# Editing a minibinder against a bacterial GntR-type protein

Our target was a bacterial protein containing a GntR-type helix-turn-helix domain. The site lay near its C-terminal end, on a largely helical surface where nonpolar and aromatic side chains sat among charged ones.

Here is the target: MERKNRWQQAAAALYDQIVAEKRLQPGDKLPNEVELSQELGVSRATLREAIRSLCAQGVLEVRRGKGTFVSPQVEEIEDFGFDRLNGVKGRLRDLFELRAIFEPQAAALACRRATDEERQDILAKGEAVAACIRSGEDRTRADRAFHTAIVRSTHNEFMVRLLPIINQAVEEAISAGEHAEELAQVTLQDHAMLMDFFRKGDAQGAEYAMAIHMRHAMDEMELEE

And here is the starting design, a helical minibinder of 63 residues: MTRREISKRLYETFRRYHDRISKLPDPDRERFFNLLKRVDIFAKDYPEKAEALLEEIEELLSR

Predicted complex (target, then binder):
Amino acid sequence: MERKNRWQQAAAALYDQIVAEKRLQPGDKLPNEVELSQELGVSRATLREAIRSLCAQGVLEVRRGKGTFVSPQVEEIEDFGFDRLNGVKGRLRDLFELRAIFEPQAAALACRRATDEERQDILAKGEAVAACIRSGEDRTRADRAFHTAIVRSTHNEFMVRLLPIINQAVEEAISAGEHAEELAQVTLQDHAMLMDFFRKGDAQGAEYAMAIHMRHAMDEMELEE
Amino acid sequence: MTRREISKRLYETFRRYHDRISKLPDPDRERFFNLLKRVDIFAKDYPEKAEALLEEIEELLSR
């Protein structure tokens, strides 16, 4: 639990050095694990988790037998600076505050503006999230698709441009780990109510269902207190 | 009651009655959603007001 929080902080620090501060260039080899773990103030095991995460983001790449390198394509990565803002818990609080302001209104607008085809797509994607939760399968991709379908159904190009931010918040909440099962059950229940309001075309209900979901999720993750 | 306790009670009330709320005529349904939002607004800084509103909501929905 605490190791996951520490590795997220280490990943953010390393990301900043490479992407924001450009202290290492594309293709550069990272310092050895002993030196880097000491510099970041973390265990070697924590550092490996951070490196694994950055590899998944396309920032780093492991070359077997040769070490870990800055990806040659690192400068093609879009970065809104979220990993640099606060500590892990503080970043989640700020991200969920943004979601709590934005997503209820997006749900209301989507509910009013969705075509019949778009509404059915939202419902299908919501059912896909529920299926992942019930089976114990990783719901990250399904959750992203569900939120994307809602935001695209607002027919507001600038709301769509916020999707990377929303998707990052969802991914960080899922990867937080400490409350993962409880958050999944909260999501299952809350999404069911939200989909019911979409099915009925009740924009005010969809707005409130999304708002209470954000509050419920934040309380479950202990982000507001 | 604390903000968190009020929020939990509010969530349980909404989960229990959301289907009934959705079937109300528009003026009544809009009124209930507005009352629910006001509980959230008061929950942190004015918990006694939030509790009173929640009790009113629960009474109206239990009829």
């Amino acid at each position: 639990m605490e190791r996951k929080n520490r590795w997220q902080q280490a990943a953010a620090a390393l990301y900043d050095q490479i992407v924001a501060e450009k202290r290492l260039q594309p293709g550069d080899k990272l310092p050895n694990e002993v030196e880097l773990s000491q510099e970041l103030g973390v265990s070697r095991a924590t550092l490996r988790e951070a490196i694994r995460s950055l590899c998944a983001q396309g920032v780093l790449e492991v070359r077997r037998g040769k070490g870990t390198f800055v990806s040659p394509q690192v400068e093609e990565i879009e970065d809104f600076g979220f990993d640099r803002l606060n500590g892990v818990k503080g970043r989640l609080r700020d991200l969920f505050e943004l979601r709590a302001i934005f997503e209820p209104q997006a749900a209301a607008l989507a509910c009013r503006r969705a075509t019949d085809e778009e509404r059915q797509d939202i419902l299908a994607k919501g059912e896909a999230v529920a299926a992942c939760i019930r089976s114990g399968e990783d719901r990250t991709r399904a959750d992203r698709a569900f939120h994307t379908a809602i935001v695209r159904s607002t027919h507001n190009e600038f709301m769509v441009r916020l999707l990377p931010i929303i998707n990052q918040a969802v991914e960080e909440a899922i990867s937080a780990g400490e409350h993962a099962e409880e958050l999944a059950q909260v999501t299952l229940q809350d999404h069911a109510m939200l989909m019911d309001f979409f099915r009925k075309g009740d924009a005010q209900g969809a707005e409130y269902a999304m708002a209470i979901h954000m509050r419920h999720a934040m309380d479950e993750m202990e982000l507001e207190e | 009651m604390t903000r968190r306790e009020i929020s939990k009670r509010l969530y349980e009330t909404f989960r229990r009655y959301h289907d009934r709320i959705s079937k109300l005529p528009d003026p009544d349904r809009e009124r209930f959603f507005n009352l629910l939002k006001r509980v959230d607004i008061f929950a942190k800084d004015y918990p006694e007001k939030a509790e009173a509103l929640l009790e009113e909501i629960e009474e109206l929905l239990s009829r």

Every structure and outcome here was computed, and none was checked at the bench.

At the start, the binder's first helix lay across the target's M193, F197, I212 and H216, while its second covered Q204, G205 and Y208. Throughout, residues numbered above 63 belong to the target, and all the others I name belong to the binder. Each round was compared with the best design up to that point, which I will call the working design.

## Round 1: S7V, R15P, H18R and K37L

On the first helix, S7 grazed the target's R215 and D219, R15 rested on M193, and H18 lay against M193 and F197. On the second, K37 paired with E207 and leaned on Y208. Together, the edits were predicted to be severely harmful. The variant could not be placed reliably on the target. Proline within a helix is a natural suspect, since it interrupts backbone hydrogen bonding, but no edit was isolated here.

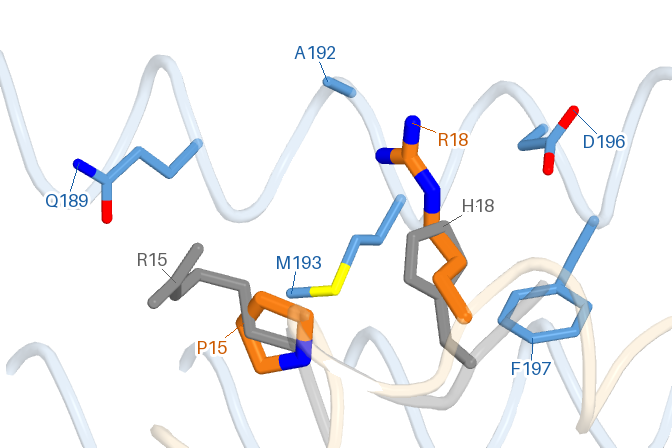
H18R and R15P, overlaid on the earlier pose near target M193 and F197, with old side chains gray, new ones orange and target residues blue. These views use one predicted model apiece and draw its polar contacts as dashes; the description keeps to bonds found in a majority of the models.

## Round 2: E30Q and L36Y

Both edits fell on the second helix, where E30 touched the target's Q204 and L36 met Y208. Predicted affinity was lower. Q30 hydrogen-bonded to Q204 and Y36 reached both Y208 and I212, but S22 lost F197 and K200, and F33 lost G205. Perhaps the bulkier tyrosine gained its contact by nudging other residues away.

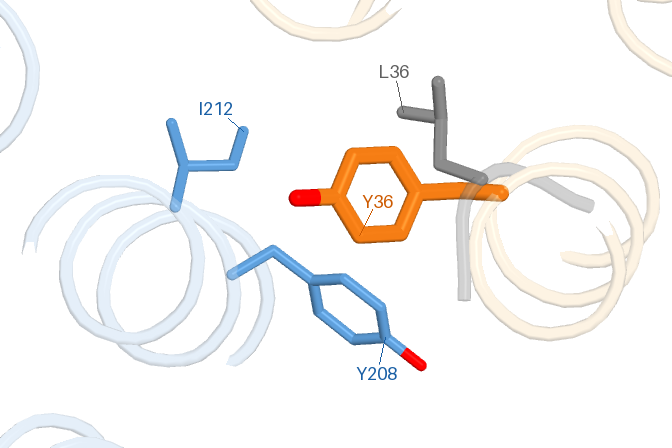
L36Y beside target Y208 and I212.

## Round 3: F33H, K37I, K49Q and S62K

F33 sat among the target's F197, Q204, G205 and Y208, and K37 formed its salt bridge with E207. K49 and S62, on the third helix, had no lasting contact with the target. This set was predicted to destabilize the complex greatly. No dependable pose emerged. A more polar ring at 33 and the loss of charge at 37 were both plausible causes.

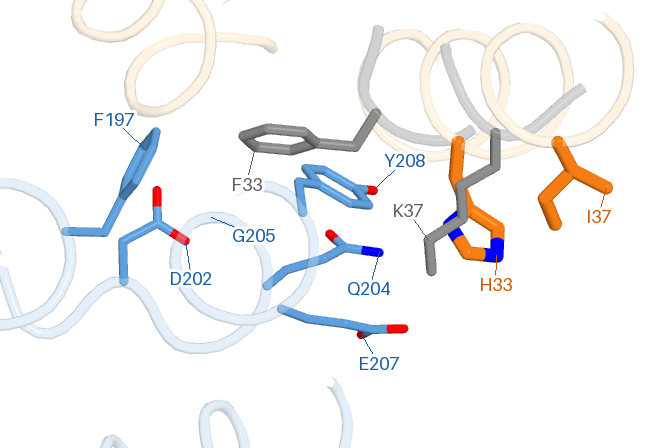
F33H and K37I with target F197, E207 and Y208.

## Round 4: R4Y and F33W

R4, early in the first helix, bonded to the backbone of the target's D219 and paired with E225, while F33 lay against F197 and Y208. The pair was expected to hurt. Y4 merely brushed E220. W33 kept G205 and Y208 and hydrogen-bonded to Q204, but both it and S22 lost F197. New contacts from R3 to E224 and from S22 to D202 apparently did not compensate.

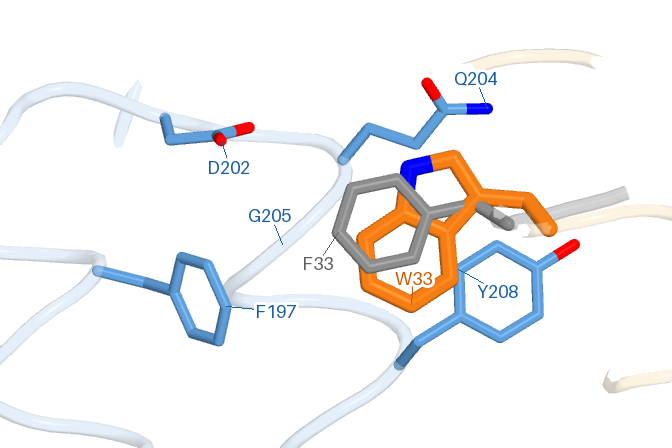
F33W among target F197, Q204, G205 and Y208.

## Round 5: R29L

R29, on the second helix, lay against the target's loop residue D202 and formed a salt bridge with it. This edit alone was predicted to be strongly deleterious. The binder's placement became uncertain. Leucine offers nothing to a carboxylate, so the charge pair probably helped anchor this end of the interface.

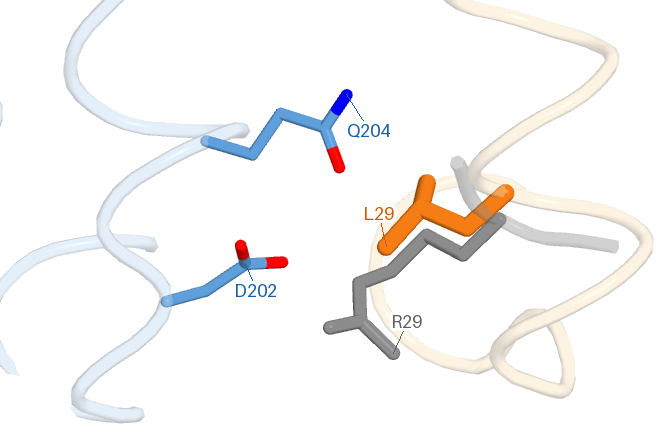
R29L, overlaid on the earlier pose near target D202 and Q204.

## Round 6: R15W

The working design was still the starting sequence, with R15 resting on the target's M193. With tryptophan there, predicted affinity was higher. W15 covered Q189 as well as M193, while L10 gained contact with I212 and R4 paired with D219. The broad ring may have seated the first helix more snugly. R15W was carried forward.

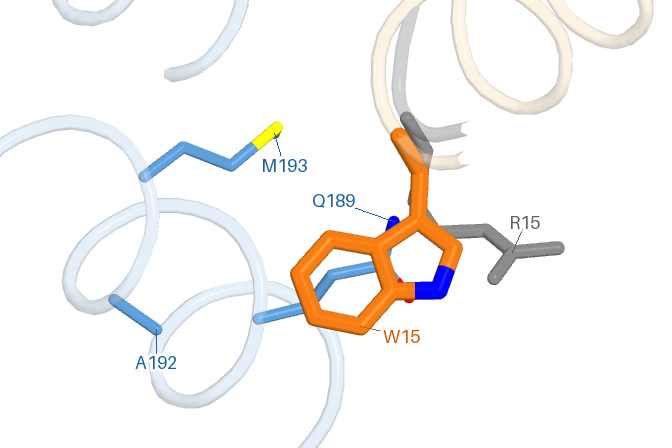
R15W beside target Q189, A192 and M193.

## Round 7: H18T

About a turn beyond W15, H18 lay against the target's M193 and F197. Threonine in its place was expected to hurt badly. There was no trustworthy pose to inspect, but a short, branched side chain probably could not span the surface that the ring had covered.

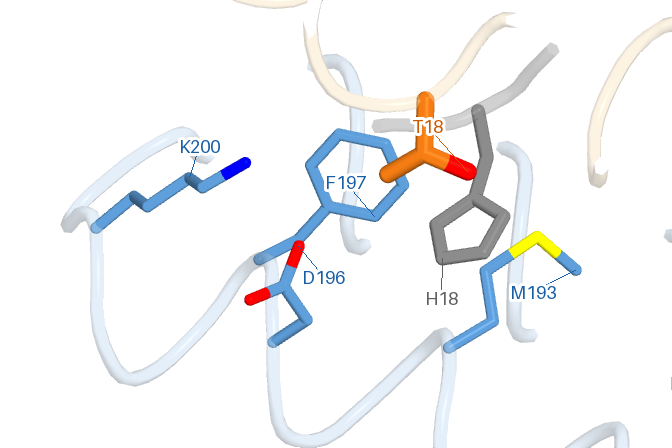
H18T near target M193, D196, F197 and K200.

## Round 8: H18R

The same histidine, on M193 and F197, now became arginine. Predicted affinity was far lower. R18 only skimmed D196, F197 and K200, and packing was lost between L10 and I212, S22 and F197, and R29 and D202. Taken with the threonine result, this suggested that histidine's compact, flat shape mattered.

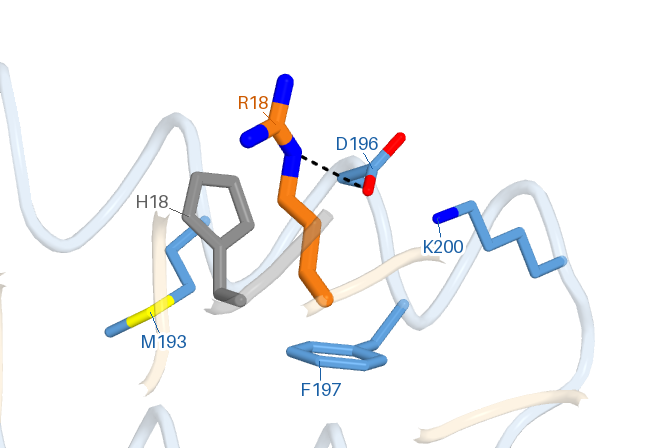
H18R near target M193, D196, F197 and K200.

## Round 9: Y11F and D19N

In the working design, Y11 on the first helix touched the target's I212, R215, H216 and D219, hydrogen-bonding to D219 and the R215 backbone. D19 paired with K200. The combination was predicted to be very harmful. F11 met M193, I212 and H216 without hydrogen bonds, N19 hardly reached D196 or K200, and R4 lost its bridge to D219. Each edit removed a polar link, so either could have been responsible.

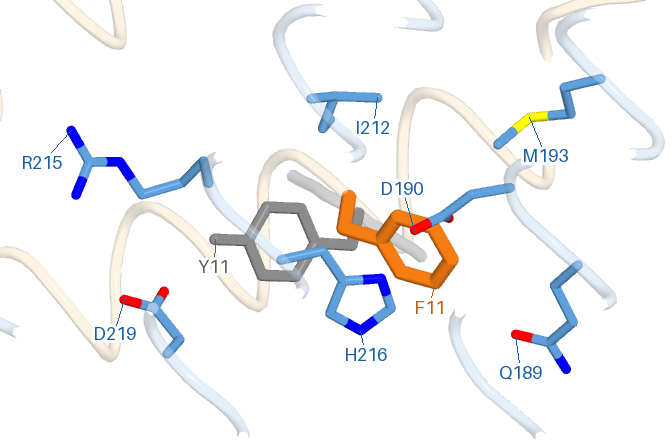
Y11F among target M193, I212, R215, H216 and D219.

## Round 10: F14H, S22D, N34K and D40A

On the first helix, F14 nestled among the target's M193, F197, Y208, A209 and I212, while S22 touched F197 and hydrogen-bonded to K200. On the second, N34 grazed Q204 and D40 paired with R215. These edits were predicted to stabilize the complex.

The binder shifted on the target. H14 kept M193 and F197 and added a hydrogen bond to D196, K34 lay on Y208, and A40 met I212 and R215. R3 and R4 moved their salt bridges from D219 to E220. D22 came close to D202, a potentially repulsive pairing. The benefit may have come from the new seating as a whole, and all four edits entered the working design.

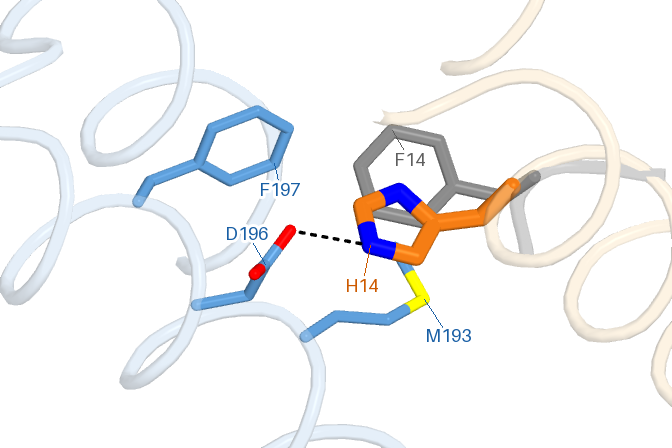
F14H near target M193, D196 and F197, with the old binder overlaid on the new pose.

## Round 11: S7R and K37L

S7 now hydrogen-bonded to the target's H216, and K37 rested on Y208 and A211, no longer paired with E207. The two edits were predicted to be beneficial. R7 lay along V186 and H216, bonded to the H216 backbone and formed a salt bridge with E220, which R4 gave up. L37 kept lysine's contacts and added I212. Arginine's reach and leucine's nonpolar surface both seemed to suit their surroundings, though their shares could not be separated. Both were kept.

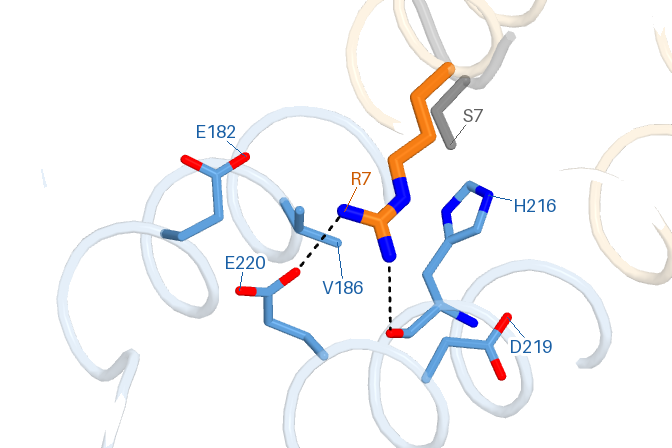
S7R with target V186, H216 and E220.

## Round 12: R3K and R7Y

Both arginines paired with the target's E220, and R7 also held V186 and H216. Replacing them was predicted to destabilize the complex. K3 preserved its salt bridge, but Y7 retained only packing on H216, and Y11 stopped packing there. The contacts pointed toward position 7, where tyrosine lacked the charge to pair with E220.

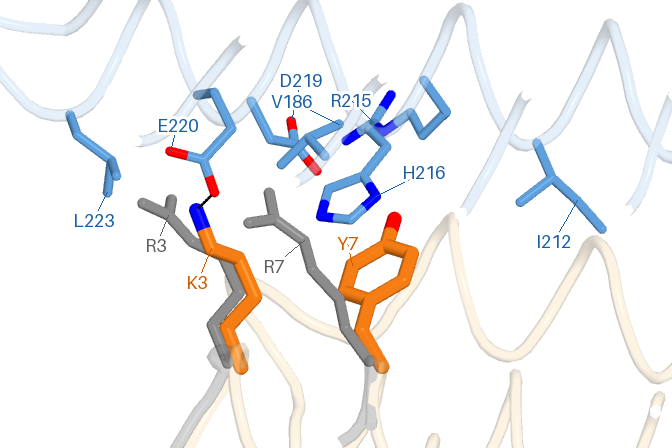
R7Y and R3K near target V186, H216 and E220.

## Round 13: E30D

E30 made only glancing contact with the target's Q204. Shortening it was predicted to be neutral. D30 formed a hydrogen bond to Q204, but such a bond may be worth little where water competes for it. The working design kept E30.

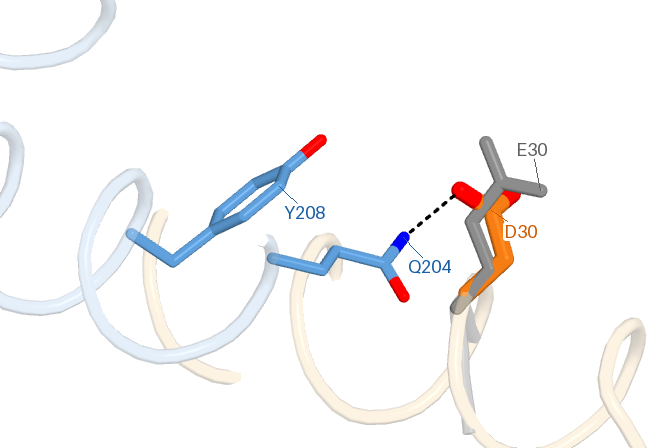
E30D with target Q204 and Y208.

## Round 14: Y11F and F33K

By now Y11 lay on the target's Q189, D190, M193 and H216, hydrogen-bonding to D190 and H216. F33 still covered F197, Q204, G205 and Y208. Predicted affinity was lower with these edits. F11 kept the packing but lost the hydrogen bonds. K33 lost G205 and bonded to D202 and Q204, while R29 lost those same links, so lysine seemed simply to displace a neighbor.

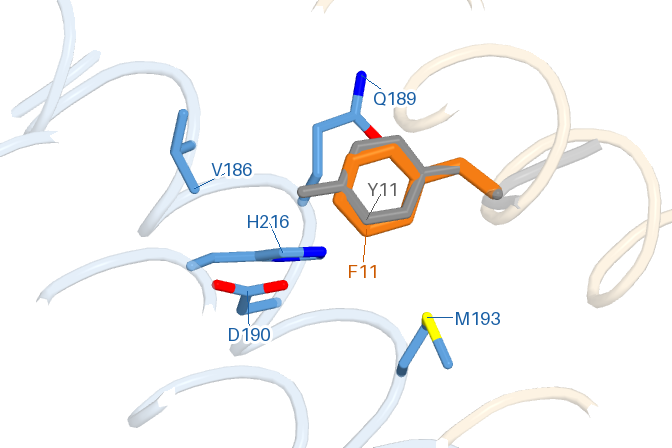
Y11F among target Q189, D190, M193 and H216.

## Round 15: R4K, W15M, F33V and A40L

R4 paired with the target's E182, W15 lay on A192 and D196, F33 sat against F197 and Y208, and A40 touched I212. This set was predicted to be highly deleterious. No reliable arrangement of the complex was found. Removing the aromatic rings may have left gaps, or leucine may have crowded I212.

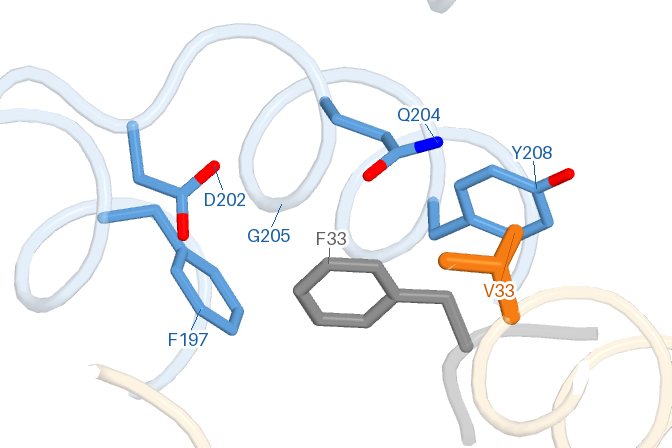
F33V, overlaid on the earlier pose near target F197, G205 and Y208.

## Round 16: Y11W

Here Y11, with its hydrogen bonds to the target's D190 and H216, gave way to a larger ring. The edit was predicted to be harmless, though it brought no clear gain. W11 covered V186, Q189, M193 and H216 and still bonded to D190, suggesting that another aromatic hydrogen-bond donor could do the job. Tyrosine stayed.

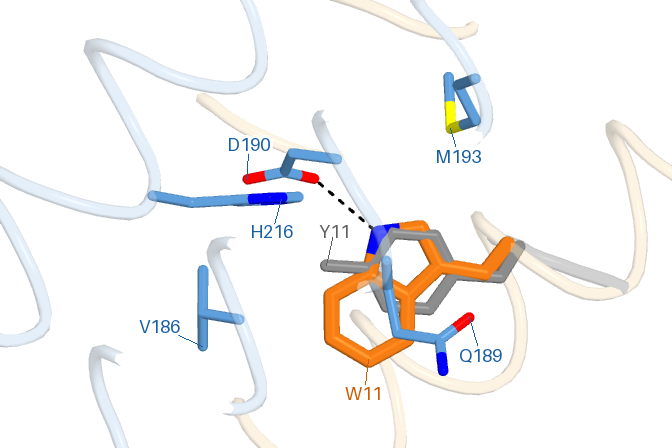
Y11W among target V186, Q189, D190, M193 and H216.

## Round 17: Y11Q

Next, glutamine replaced the tyrosine that spanned the target's Q189, D190, M193 and H216. This was expected to hurt. Q11 touched only Q189, so a polar group without the ring's size and reach appeared insufficient.

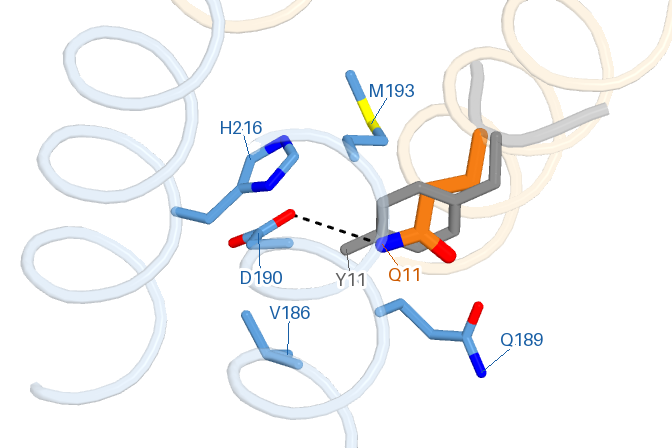
Y11Q near target Q189, D190, M193 and H216.

## Round 18: Y11A and K34R

Y11 occupied that same patch around D190 and H216, and K34 leaned on the target's Y208. The pair was predicted to be harmful. A11 scarcely reached Q189 and M193, whereas R34 kept Y208 and A40 gained H216. The missing ring was the likelier cause, in keeping with the glutamine result.

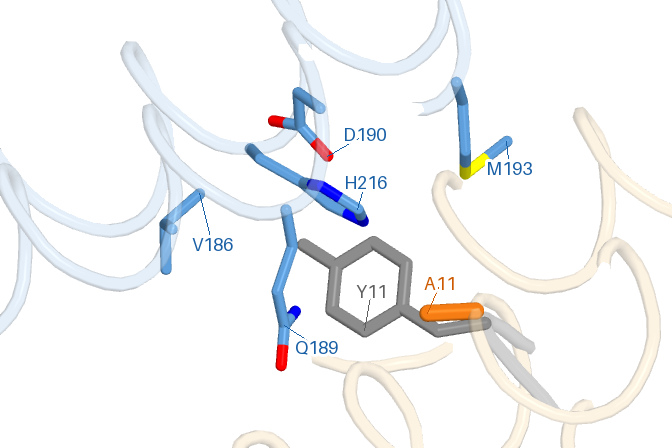
Y11A near target Q189, D190, M193 and H216.

## The design with S7R, F14H, R15W, S22D, N34K, K37L and D40A

The best design overall came from round 11 and included the edits of rounds 6 and 10. Its predicted affinity was far higher than the starting design's, and its interface was modelled with confidence.

Here is its sequence: MTRREIRKRLYETHWRYHDRIDKLPDPDRERFFKLLLRVAIFAKDYPEKAEALLEEIEELLSR

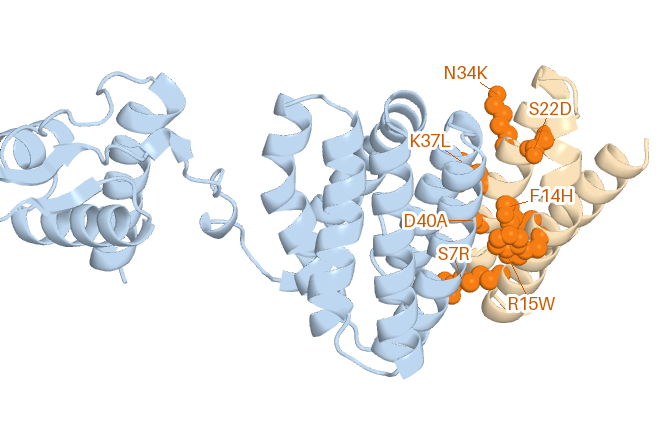
The whole final complex, with the target pale blue, the binder pale orange and side chains that differ from the start as orange spheres.

So what did this target want from a binder? The predictions favored rings along the first helix, facing the surface around the target's M193. Position 11 did best with an aromatic donor for D190, either tyrosine or tryptophan. Tryptophan was favored at 15 and histidine at 18, which finally bonded to D196. H14 also reached D196, although it arrived with other edits.

On the second helix, the favored design put phenylalanine at 33 against F197 and Y208, with the nonpolar L36, L37 and A40 against I212. Every variant lacking F33 had lower predicted affinity, though each carried other edits too. Around this center, the predictions favored positive side chains facing the target's acids, most clearly R29 at D202, and probably R7 at E220.

They argued against leucine at 29, threonine or arginine at 18, and loss of the ring at 11. Less directly, they cautioned against removing the donor at 11 or putting proline in the first helix. An added contact was often not enough, and the predictions tended to favor designs that kept both the aromatic center and the charge pairs at its edges.